# An antibody Fv against a bacterial HicA family toxin

Let's begin with the surface that the binder covered: several helices, a neighboring stretch of strand and loop, and the very end of the target's chain. It belonged to a bacterial HicA family toxin from a type II toxin-antitoxin system. All structures and binding effects here came from computer prediction, with no laboratory measurement behind them.

Target: MRRRHQRTLERMRAVPTPADIRWAEIASLLNALGVVLVERAGSRVQLVKGSDSIVVHKPHPSPETRRETVRDILRFIERIEG

Starting Fv: VH: QVQLVQSGAEVKKPGESVKVSCKASGYISTVGRMHWVRQAPGQGLEWMGWIRPADGKTQYNEKFKGRVTITADKSTSTAYMELSSLRSEDTAVYYCARLGRHSGYWGQGTTVTVSS VL: DIQMTQSPSSLSASVGDRVTITCKASQNINNYLAWYQQKPGKAPKLLISSASSLQSGVPSRFSGSGSGTDFTLTISSLQPEDFATYFCQQNYSDPRTFGQGTKVEIK

Folding the sequences together gives this model.
């Protein structure tokens, strides 16, 4: 479990950002980091930890996460983990 | 759970260097930054700097800039802090720490004693 | 740099007392403040993050309040294991800075 999450994070950090990271892998990593995922209208998902949050679009219909979304989530993770 | 295990106590003479290690385990060790903080006897906590293991970026407290070098080895999940040109006032407990907005994990501390 | 000033530097108290410790930041840090407990020879232990969020496993007699520049840690009924030094720490910006500490001693 933890090694899978480390691999997901390494892929998110890769240069250039991969286009094939599945949303489910990122969601699993976020849950392991204690981030709550709140479904919103449309394809929006709010990522929440304490008083920190962002809203992103989860992919649809394809399971792969857009590169820009991967980078936004990575910045969020790094901000909350200090 | 994050667990941070530091290297053992060191006794040094003025002018020498010390290198303290900090091994992270228990979850995703490359997330965020590893901070180094010291505490002289009977004193408060003093931030020395951090490293982001993912890309090796560092930032140092200006007080220690030029004497402190922080490095990391991602393959072993280990960060290092080296302090050079030691003086007696560098006698302190040195901690590695994860200082997140929602968490705070600390190593057990490494006592460094600098005496002539 | 953001200076963190704690009050008082030390206090003497009895088991059962209500203890209040304050921490003042030299500039607005929103709610990005942590409270730590430290016992002799031990690493700091996180009690409260984000000014008021109690950490898992920390007794409910500990509470934190405040935002901006003025923050308070309260121990509602002091217990024998609470005699320690308490530090505030700002997570707003680098350099990360700490209050000078408040030593809580047996009266």
């Amino acid at each position: 479990m933890r090694r899978r999450h480390q691999r997901t994070l390494e892929r998110m950090r890769a240069v250039p950002t991969p286009a094939d990271i599945r949303w489910a892998e990122i969601a699993s990593l976020l849950n392991a980091l204690g981030v709550v995922l709140v479904e919103r209208a449309g394809s929006r998902v709010q990522l929440v930890k304490g008083s920190d949050s962002i809203v992103v679009h989860k992919p649809h219909p394809s399971p792969e996460t857009r590169r820009e979304t991967v980078r936004d989530i990575l910045r969020f993770i790094e901000r909350i983990e200090g | 759970q994050v667990q941070l295990v530091q290297s053992g106590a060191e006794v040094k003479k003025p002018g020498e260097s010390v290198k303290v290690s900090c091994k992270a385990s228990g979850y995703i060790s490359t997330v965020g930054r590893m901070h180094w903080v010291r505490q002289a006897p009977g004193q408060g906590l003093e931030w020395m700097g951090w490293i982001r293991p993912a890309d090796g970026k560092t930032q140092y407290n200006e007080k220690f800039k030029g004497r402190v070098t922080i490095t990391a080895d991602k393959s072993t999940s280990t960060a290092y802090m080296e302090l050079s040109s030691l003086r007696s006032e560098d006698t302190a407990v040195y901690y590695c720490a994860r200082l997140g907005r929602h968490s705070g994990y600390w190593g057990q501390g490494t006592t460094v004693t600098v005496s002539s | 740099d953001i200076q963190m000033t704690q009050s008082p530097s030390s206090l003497s108290a009895s088991v059962g007392d209500r203890v209040t410790i304050t921490c003042k930041a030299s500039q607005n840090i929103n709610n990005y403040l942590a409270w730590y407990q430290q016992k002799p020879g031990k690493a700091p232990k996180l009690l409260i993050s984000s000014a008021s969020s109690l950490q898992s496993g920390v007794p409910s007699r500990f509470s934190g309040s405040g935002s901006g520049t003025d923050f308070t840690l309260t121990i509602s009924s002091l217990q024998p294991e609470d005699f320690a030094t308490y530090f505030c720490q700002q997570n707003y910006s680098d350099p990360r800075t700490f209050g000078q500490g408040t030593k809580v001693e047996i009266k």

Numbering runs sequentially along each chain. HC and LC mark the binder's heavy and light chains, and unprefixed residues are the target's.

At the outset, HC Y27 and HC V31 lay against L33 and L9, respectively, while HC R101 and HC H102 held the region around D52 and I80. Each mutant was built from the best design so far, the working design, and compared with it.

## LC N31T

LC N31T left predicted binding about the same, so the working design stood. The CDR-L1 asparagine had hydrogen-bonded to S51, whereas the shorter threonine only grazed it. That bond seemed dispensable.

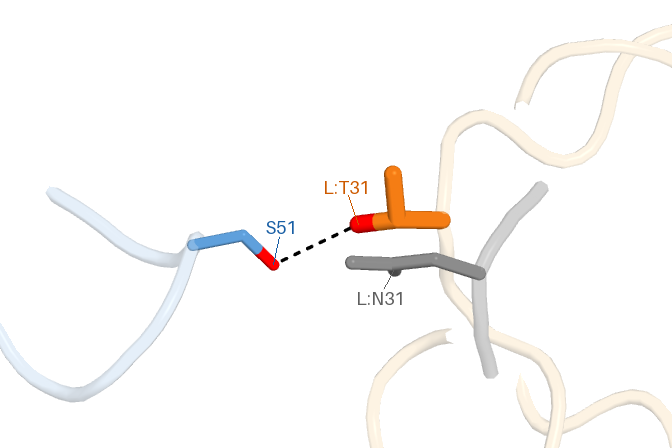
LC N31T beside S51, with the old side chain gray, the new one orange and the target blue. Here and below, any dashes link polar atoms that lie close in one sampled model; the text counts only contacts that most of the models share.

## HC R33K+G100R+H102M

HC R33K+G100R+H102M was a poorer predicted binder and could not be placed reliably. HC R33 had rested on G82, and HC G100 had skirted the target's tail. In CDR-H3, HC H102 had hydrogen-bonded to D52 and the K49 backbone. Methionine cannot replicate those bonds, though any of the swaps could have been responsible.

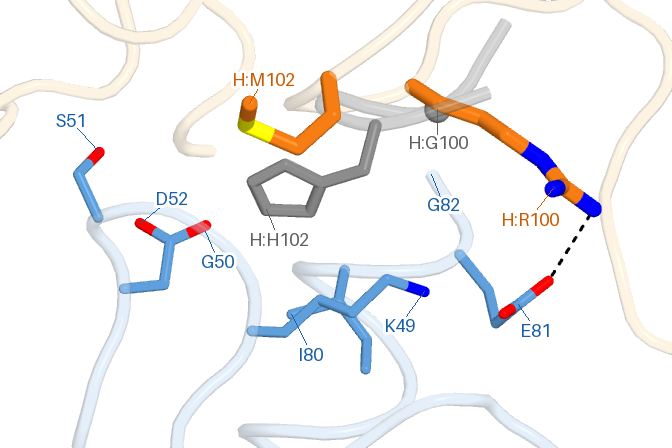
HC H102M and HC G100R near K49, D52 and I80.

## HC V31L+G32Y

With HC V31L+G32Y, predicted binding hardly changed, and neither CDR-H1 swap was kept. Leucine retained valine's contact with L9 and traded E81 for L29 and L33. Tyrosine also reached L33, while HC A54 lost R13. The added hydrophobic contact brought no net benefit here.

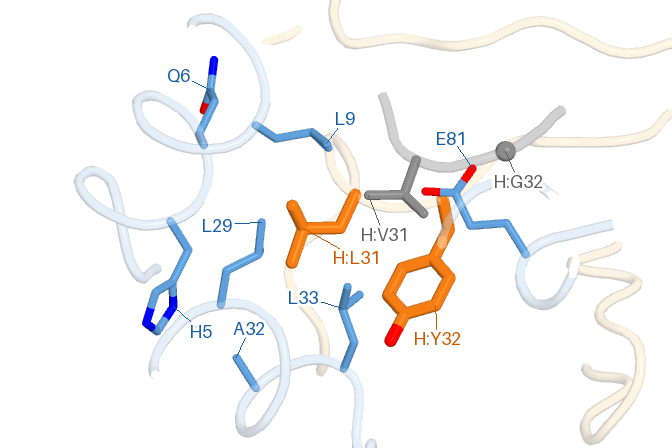
HC V31L and HC G32Y near L9, L29 and L33.

## HC G26D+R33Y and LC Y32F

Combining HC G26D+R33Y with LC Y32F gave a poorer predicted binder, its position uncertain. Only HC R33 had made a steady contact, with G82. Removing its positive charge near the target's acidic end may have hurt.

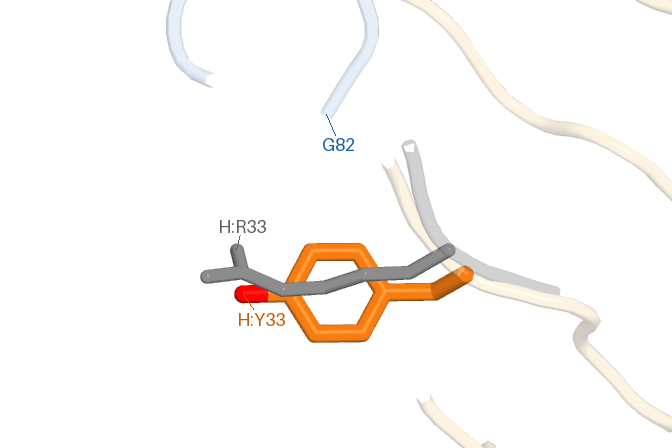
HC R33Y beside G82.

## LC Y32R+N91Y

LC Y32R+N91Y was also a poorer predicted binder, without a trustworthy pose. Neither original residue, in CDR-L1 or CDR-L3, had touched the target consistently, so the contacts offered no explanation.

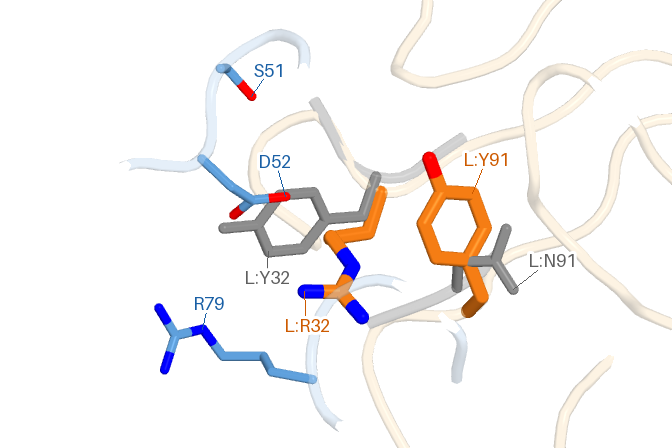
LC Y32R+N91Y laid onto the earlier design's pose, near S51, D52 and R79.

## HC G100N+H102Y

HC G100N+H102Y made a poorer predicted binder that found no dependable placement. Again the CDR-H3 glycine and histidine had gone together. A larger residue may have crowded the target's tail, or tyrosine may have missed histidine's bonds to K49 and D52.

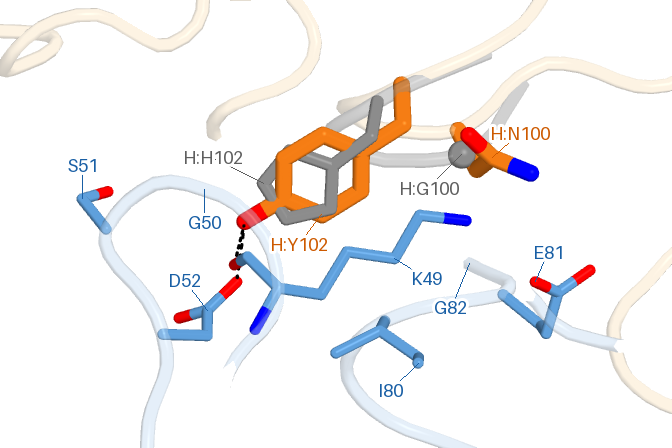
HC H102Y and HC G100N near K49, D52 and I80.

## HC T30D+G32P and LC Y32V

The mutant carrying HC T30D+G32P and LC Y32V was a poorer predicted binder, with an unresolved pose. HC T30 had hydrogen-bonded to R13, HC G32 had brushed it, and LC Y32 had lacked a steady partner. Proline restricts the backbone and might have distorted CDR-H1.

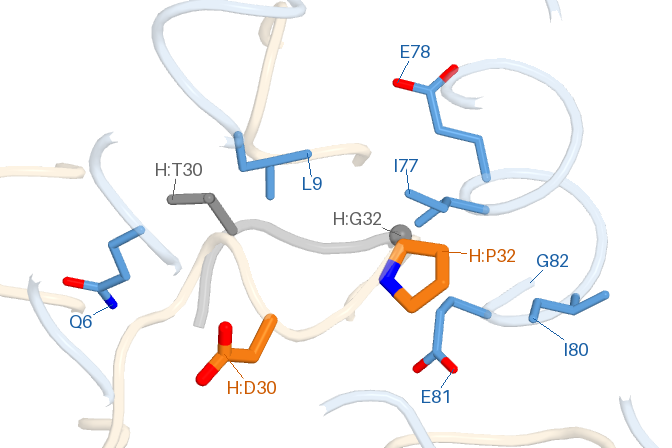
HC G32P and HC T30D laid onto the earlier design's pose, near Q6, L9 and E81.

## LC N31S

LC N31S was neither a better nor a poorer predicted binder. The bond to S51 vanished, while neighboring LC Y32 gained one to D52, perhaps compensating. The starting Fv remained the working design.

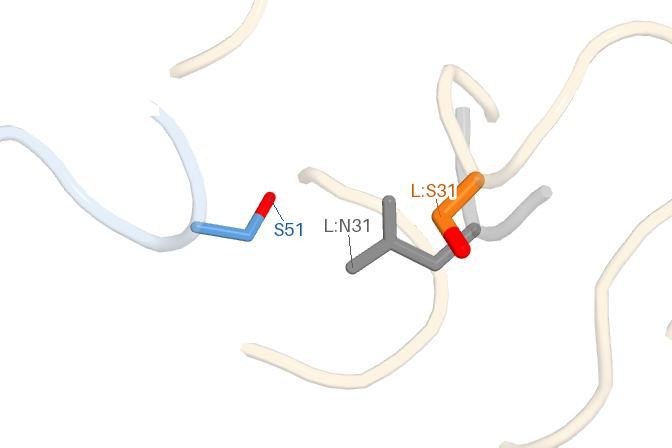
LC N31S beside S51.

## HC G32Y+A54L+S103D

HC G32Y+A54L+S103D was a better predicted binder and became the working design. Where glycine had made only glancing contact, tyrosine lay against L33 and E81. In CDR-H2, alanine's contact with R13 gave way to leucine lying along Q6, L9 and E10. HC D103, like the serine before it, had no steady partner. The G82 backbone also switched hydrogen-bond partners from HC H35 to HC R33.

Broader coverage of the helices plausibly helped, although no swap could be credited alone.

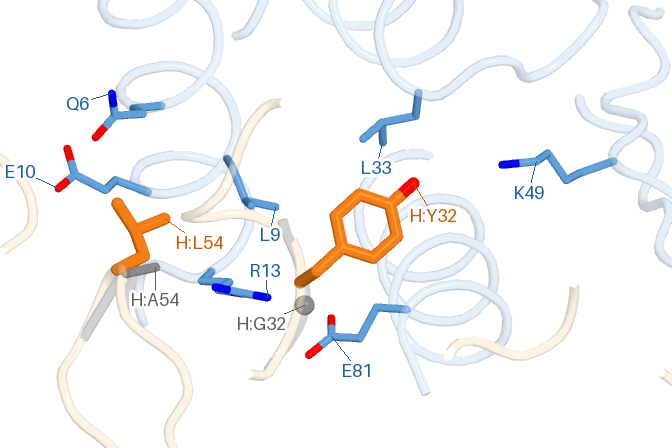
HC A54L and HC G32Y near Q6, L9, E10 and L33, with the old binder laid onto the new pose.

## HC V31L and LC Y92N

Pairing HC V31L with LC Y92N produced a far better predicted binder, and both were carried forward. Valine had touched L9 and L33, and the longer leucine nestled against H5, L29 and L33, a largely nonpolar patch suited to it. LC position 92 had no steady contact before or after.

Recall that HC V31L had appeared earlier without a gain. Its value may have depended on the new surroundings, or the LC swap may have helped indirectly.

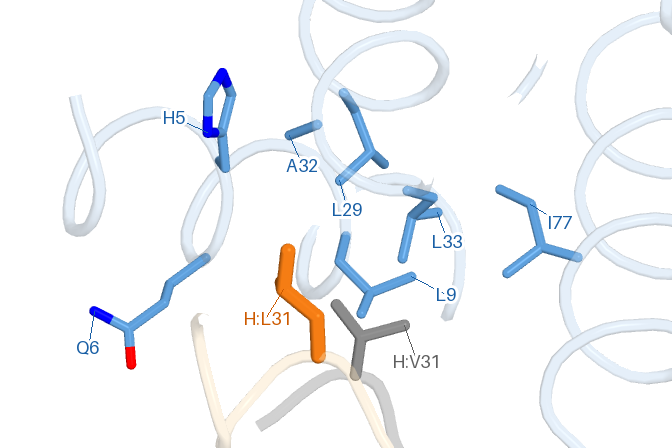
HC V31L among H5, L9, L29 and L33.

## HC L31M+Y32V

HC L31M+Y32V was a far poorer predicted binder. Methionine kept H5 and L33 but met Q6 and L9 instead of L29. Valine touched E81 and gave up tyrosine's hold on L33. Those hydrophobic losses probably outweighed new contacts such as a hydrogen bond from HC Y27 to H5.

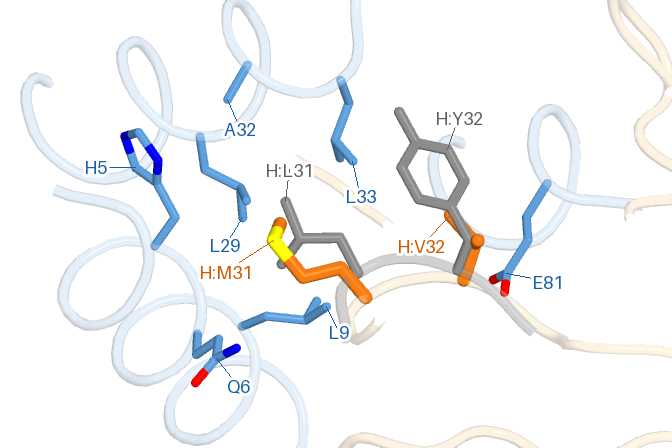
HC L31M+Y32V near L29, L33 and E81.

## HC L31I+L99S and LC R96L

A far poorer predicted binder came from HC L31I+L99S with LC R96L. Isoleucine, which branches closer to the backbone, exchanged L29 for L9, suggesting that shape mattered as well as greasiness. HC S99 skimmed E81 and G82 as leucine had, while LC L96 lost arginine's faint contact with G82. Either could also have contributed.

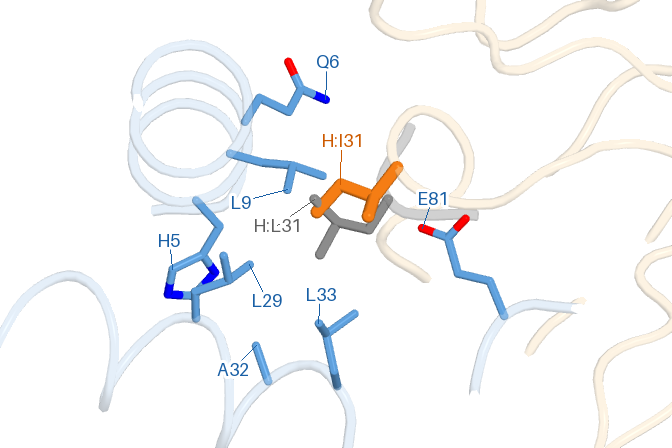
HC L31I near H5, L9, L29 and L33.

## HC L31F+L54G

HC L31F+L54G likewise proved a far poorer predicted binder. Phenylalanine touched L9 and L33 but missed H5 and L29. Glycine abandoned Q6, L9 and E10, and HC T30 lost its hydrogen bond to Q6. Both swaps apparently loosened the grip on the first helix.

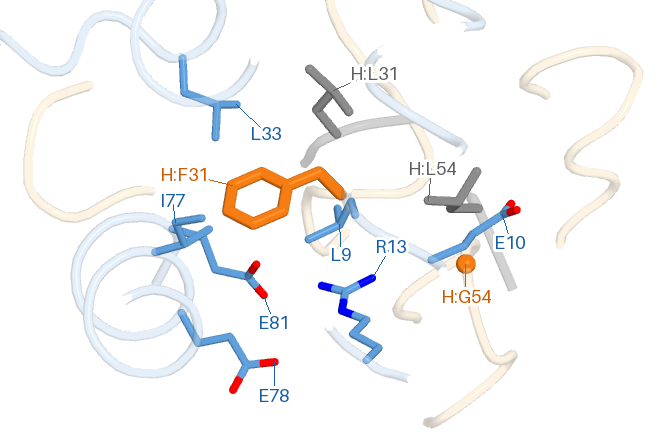
HC L31F+L54G near L9, E10 and L33.

## HC Y32V+R101N

HC Y32V+R101N yielded a poorer predicted binder. Valine again touched E81 rather than L33. Asparagine preserved arginine's hydrogen bonds to the R79 and I80 backbones, shedding both the snug contact with R79 and the like-charge pairing. With those bonds intact, the missing tyrosine was a reasonable suspect, though unproven.

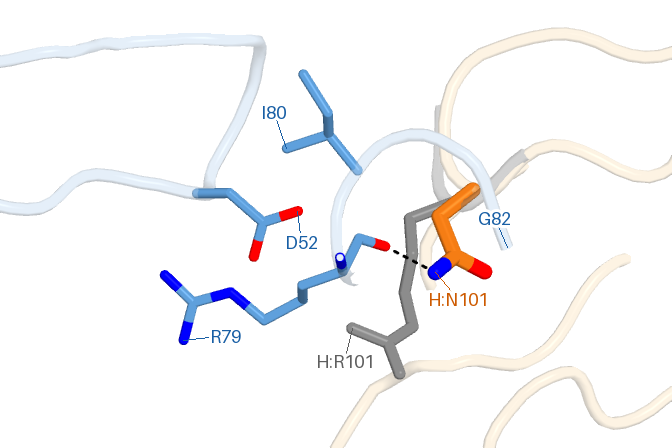
HC R101N near D52, R79 and I80.

## LC D94N

LC D94N alone gave a better predicted binder, the new working design. The CDR-L3 aspartate had made no steady contact, and asparagine only brushed G82. Elsewhere, HC Y32 gained a hydrogen bond to the A32 backbone, HC R33 gained a backbone bond with E81, and HC R101 lost its like-charge contact with R79. Removing a negative charge near the target's acidic C-terminus may have let the interface settle.

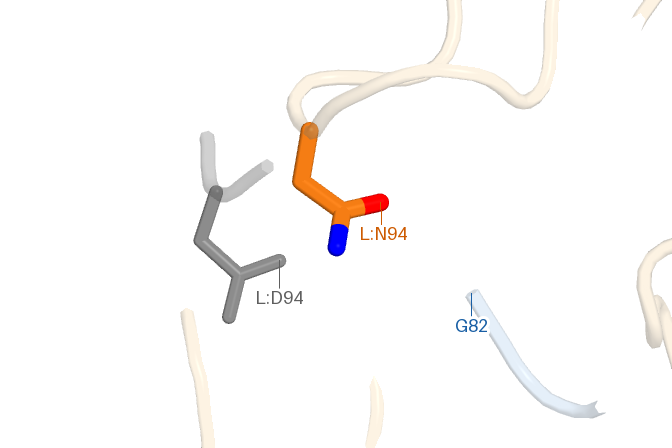
LC D94N beside G82.

## HC Y32N and LC N31Y

Together, HC Y32N and LC N31Y made a far poorer predicted binder. The HC asparagine touched E81, losing both L33 and the bond to A32. The LC tyrosine scarcely met S51, and a salt bridge from HC D103 to K49 also disappeared. Since earlier LC N31 swaps were tolerated, losing the HC ring seemed the likelier cause, though added LC bulk could have mattered.

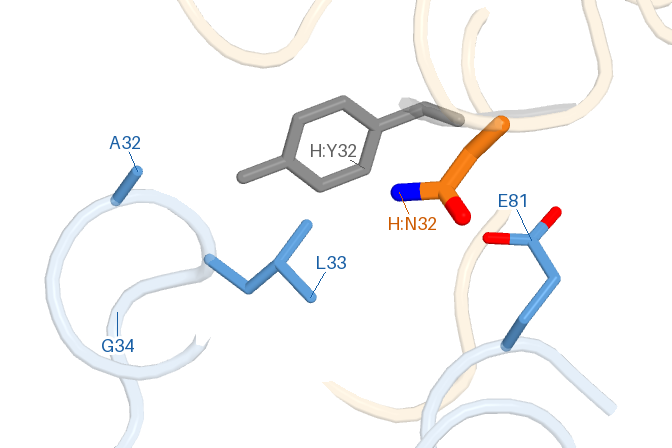
HC Y32N near A32, L33 and E81.

## The resulting design and what the target wanted

The best design overall carried HC V31L+G32Y+A54L+S103D and LC Y92N+D94N. It was a far better predicted binder than the start, with a confidently modelled interface.

Final Fv: VH: QVQLVQSGAEVKKPGESVKVSCKASGYISTLYRMHWVRQAPGQGLEWMGWIRPLDGKTQYNEKFKGRVTITADKSTSTAYMELSSLRSEDTAVYYCARLGRHDGYWGQGTTVTVSS VL: DIQMTQSPSSLSASVGDRVTITCKASQNINNYLAWYQQKPGKAPKLLISSASSLQSGVPSRFSGSGSGTDFTLTISSLQPEDFATYFCQQNNSNPRTFGQGTKVEIK

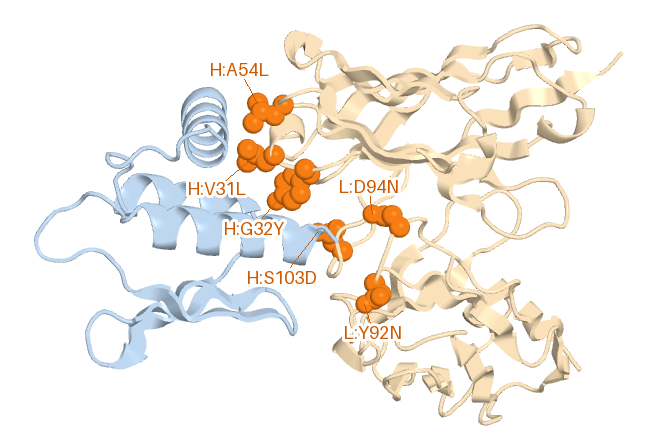
The final complex, with the target pale blue, the binder pale orange and side chains that differ from the start as orange spheres.

So what did the predictions favor? On the helices, they favored well-fitted hydrophobic side chains: HC L31 against H5, L29 and L33, and HC L54 along Q6, L9 and E10. HC Y32 supplied both a ring for L33 and a hydrogen bond to A32.

Around the target's tail and strands, they favored polar partners. HC R33 formed a salt bridge with E78 and hydrogen-bonded to E81 and G82, while HC R101 held the R79 and I80 backbones. HC H102 bonded to K49 and D52, and HC D103 paired with K49. Near G82, neutral asparagine was preferred to aspartate at LC position 94, whereas LC position 31 tolerated small polar residues.

The predictions argued against replacing HC L31 with methionine, isoleucine or phenylalanine, shrinking HC Y32 or HC L54, and disturbing HC R33, HC G100 or HC H102. Those swaps all came in combinations, so each warning remained an inference.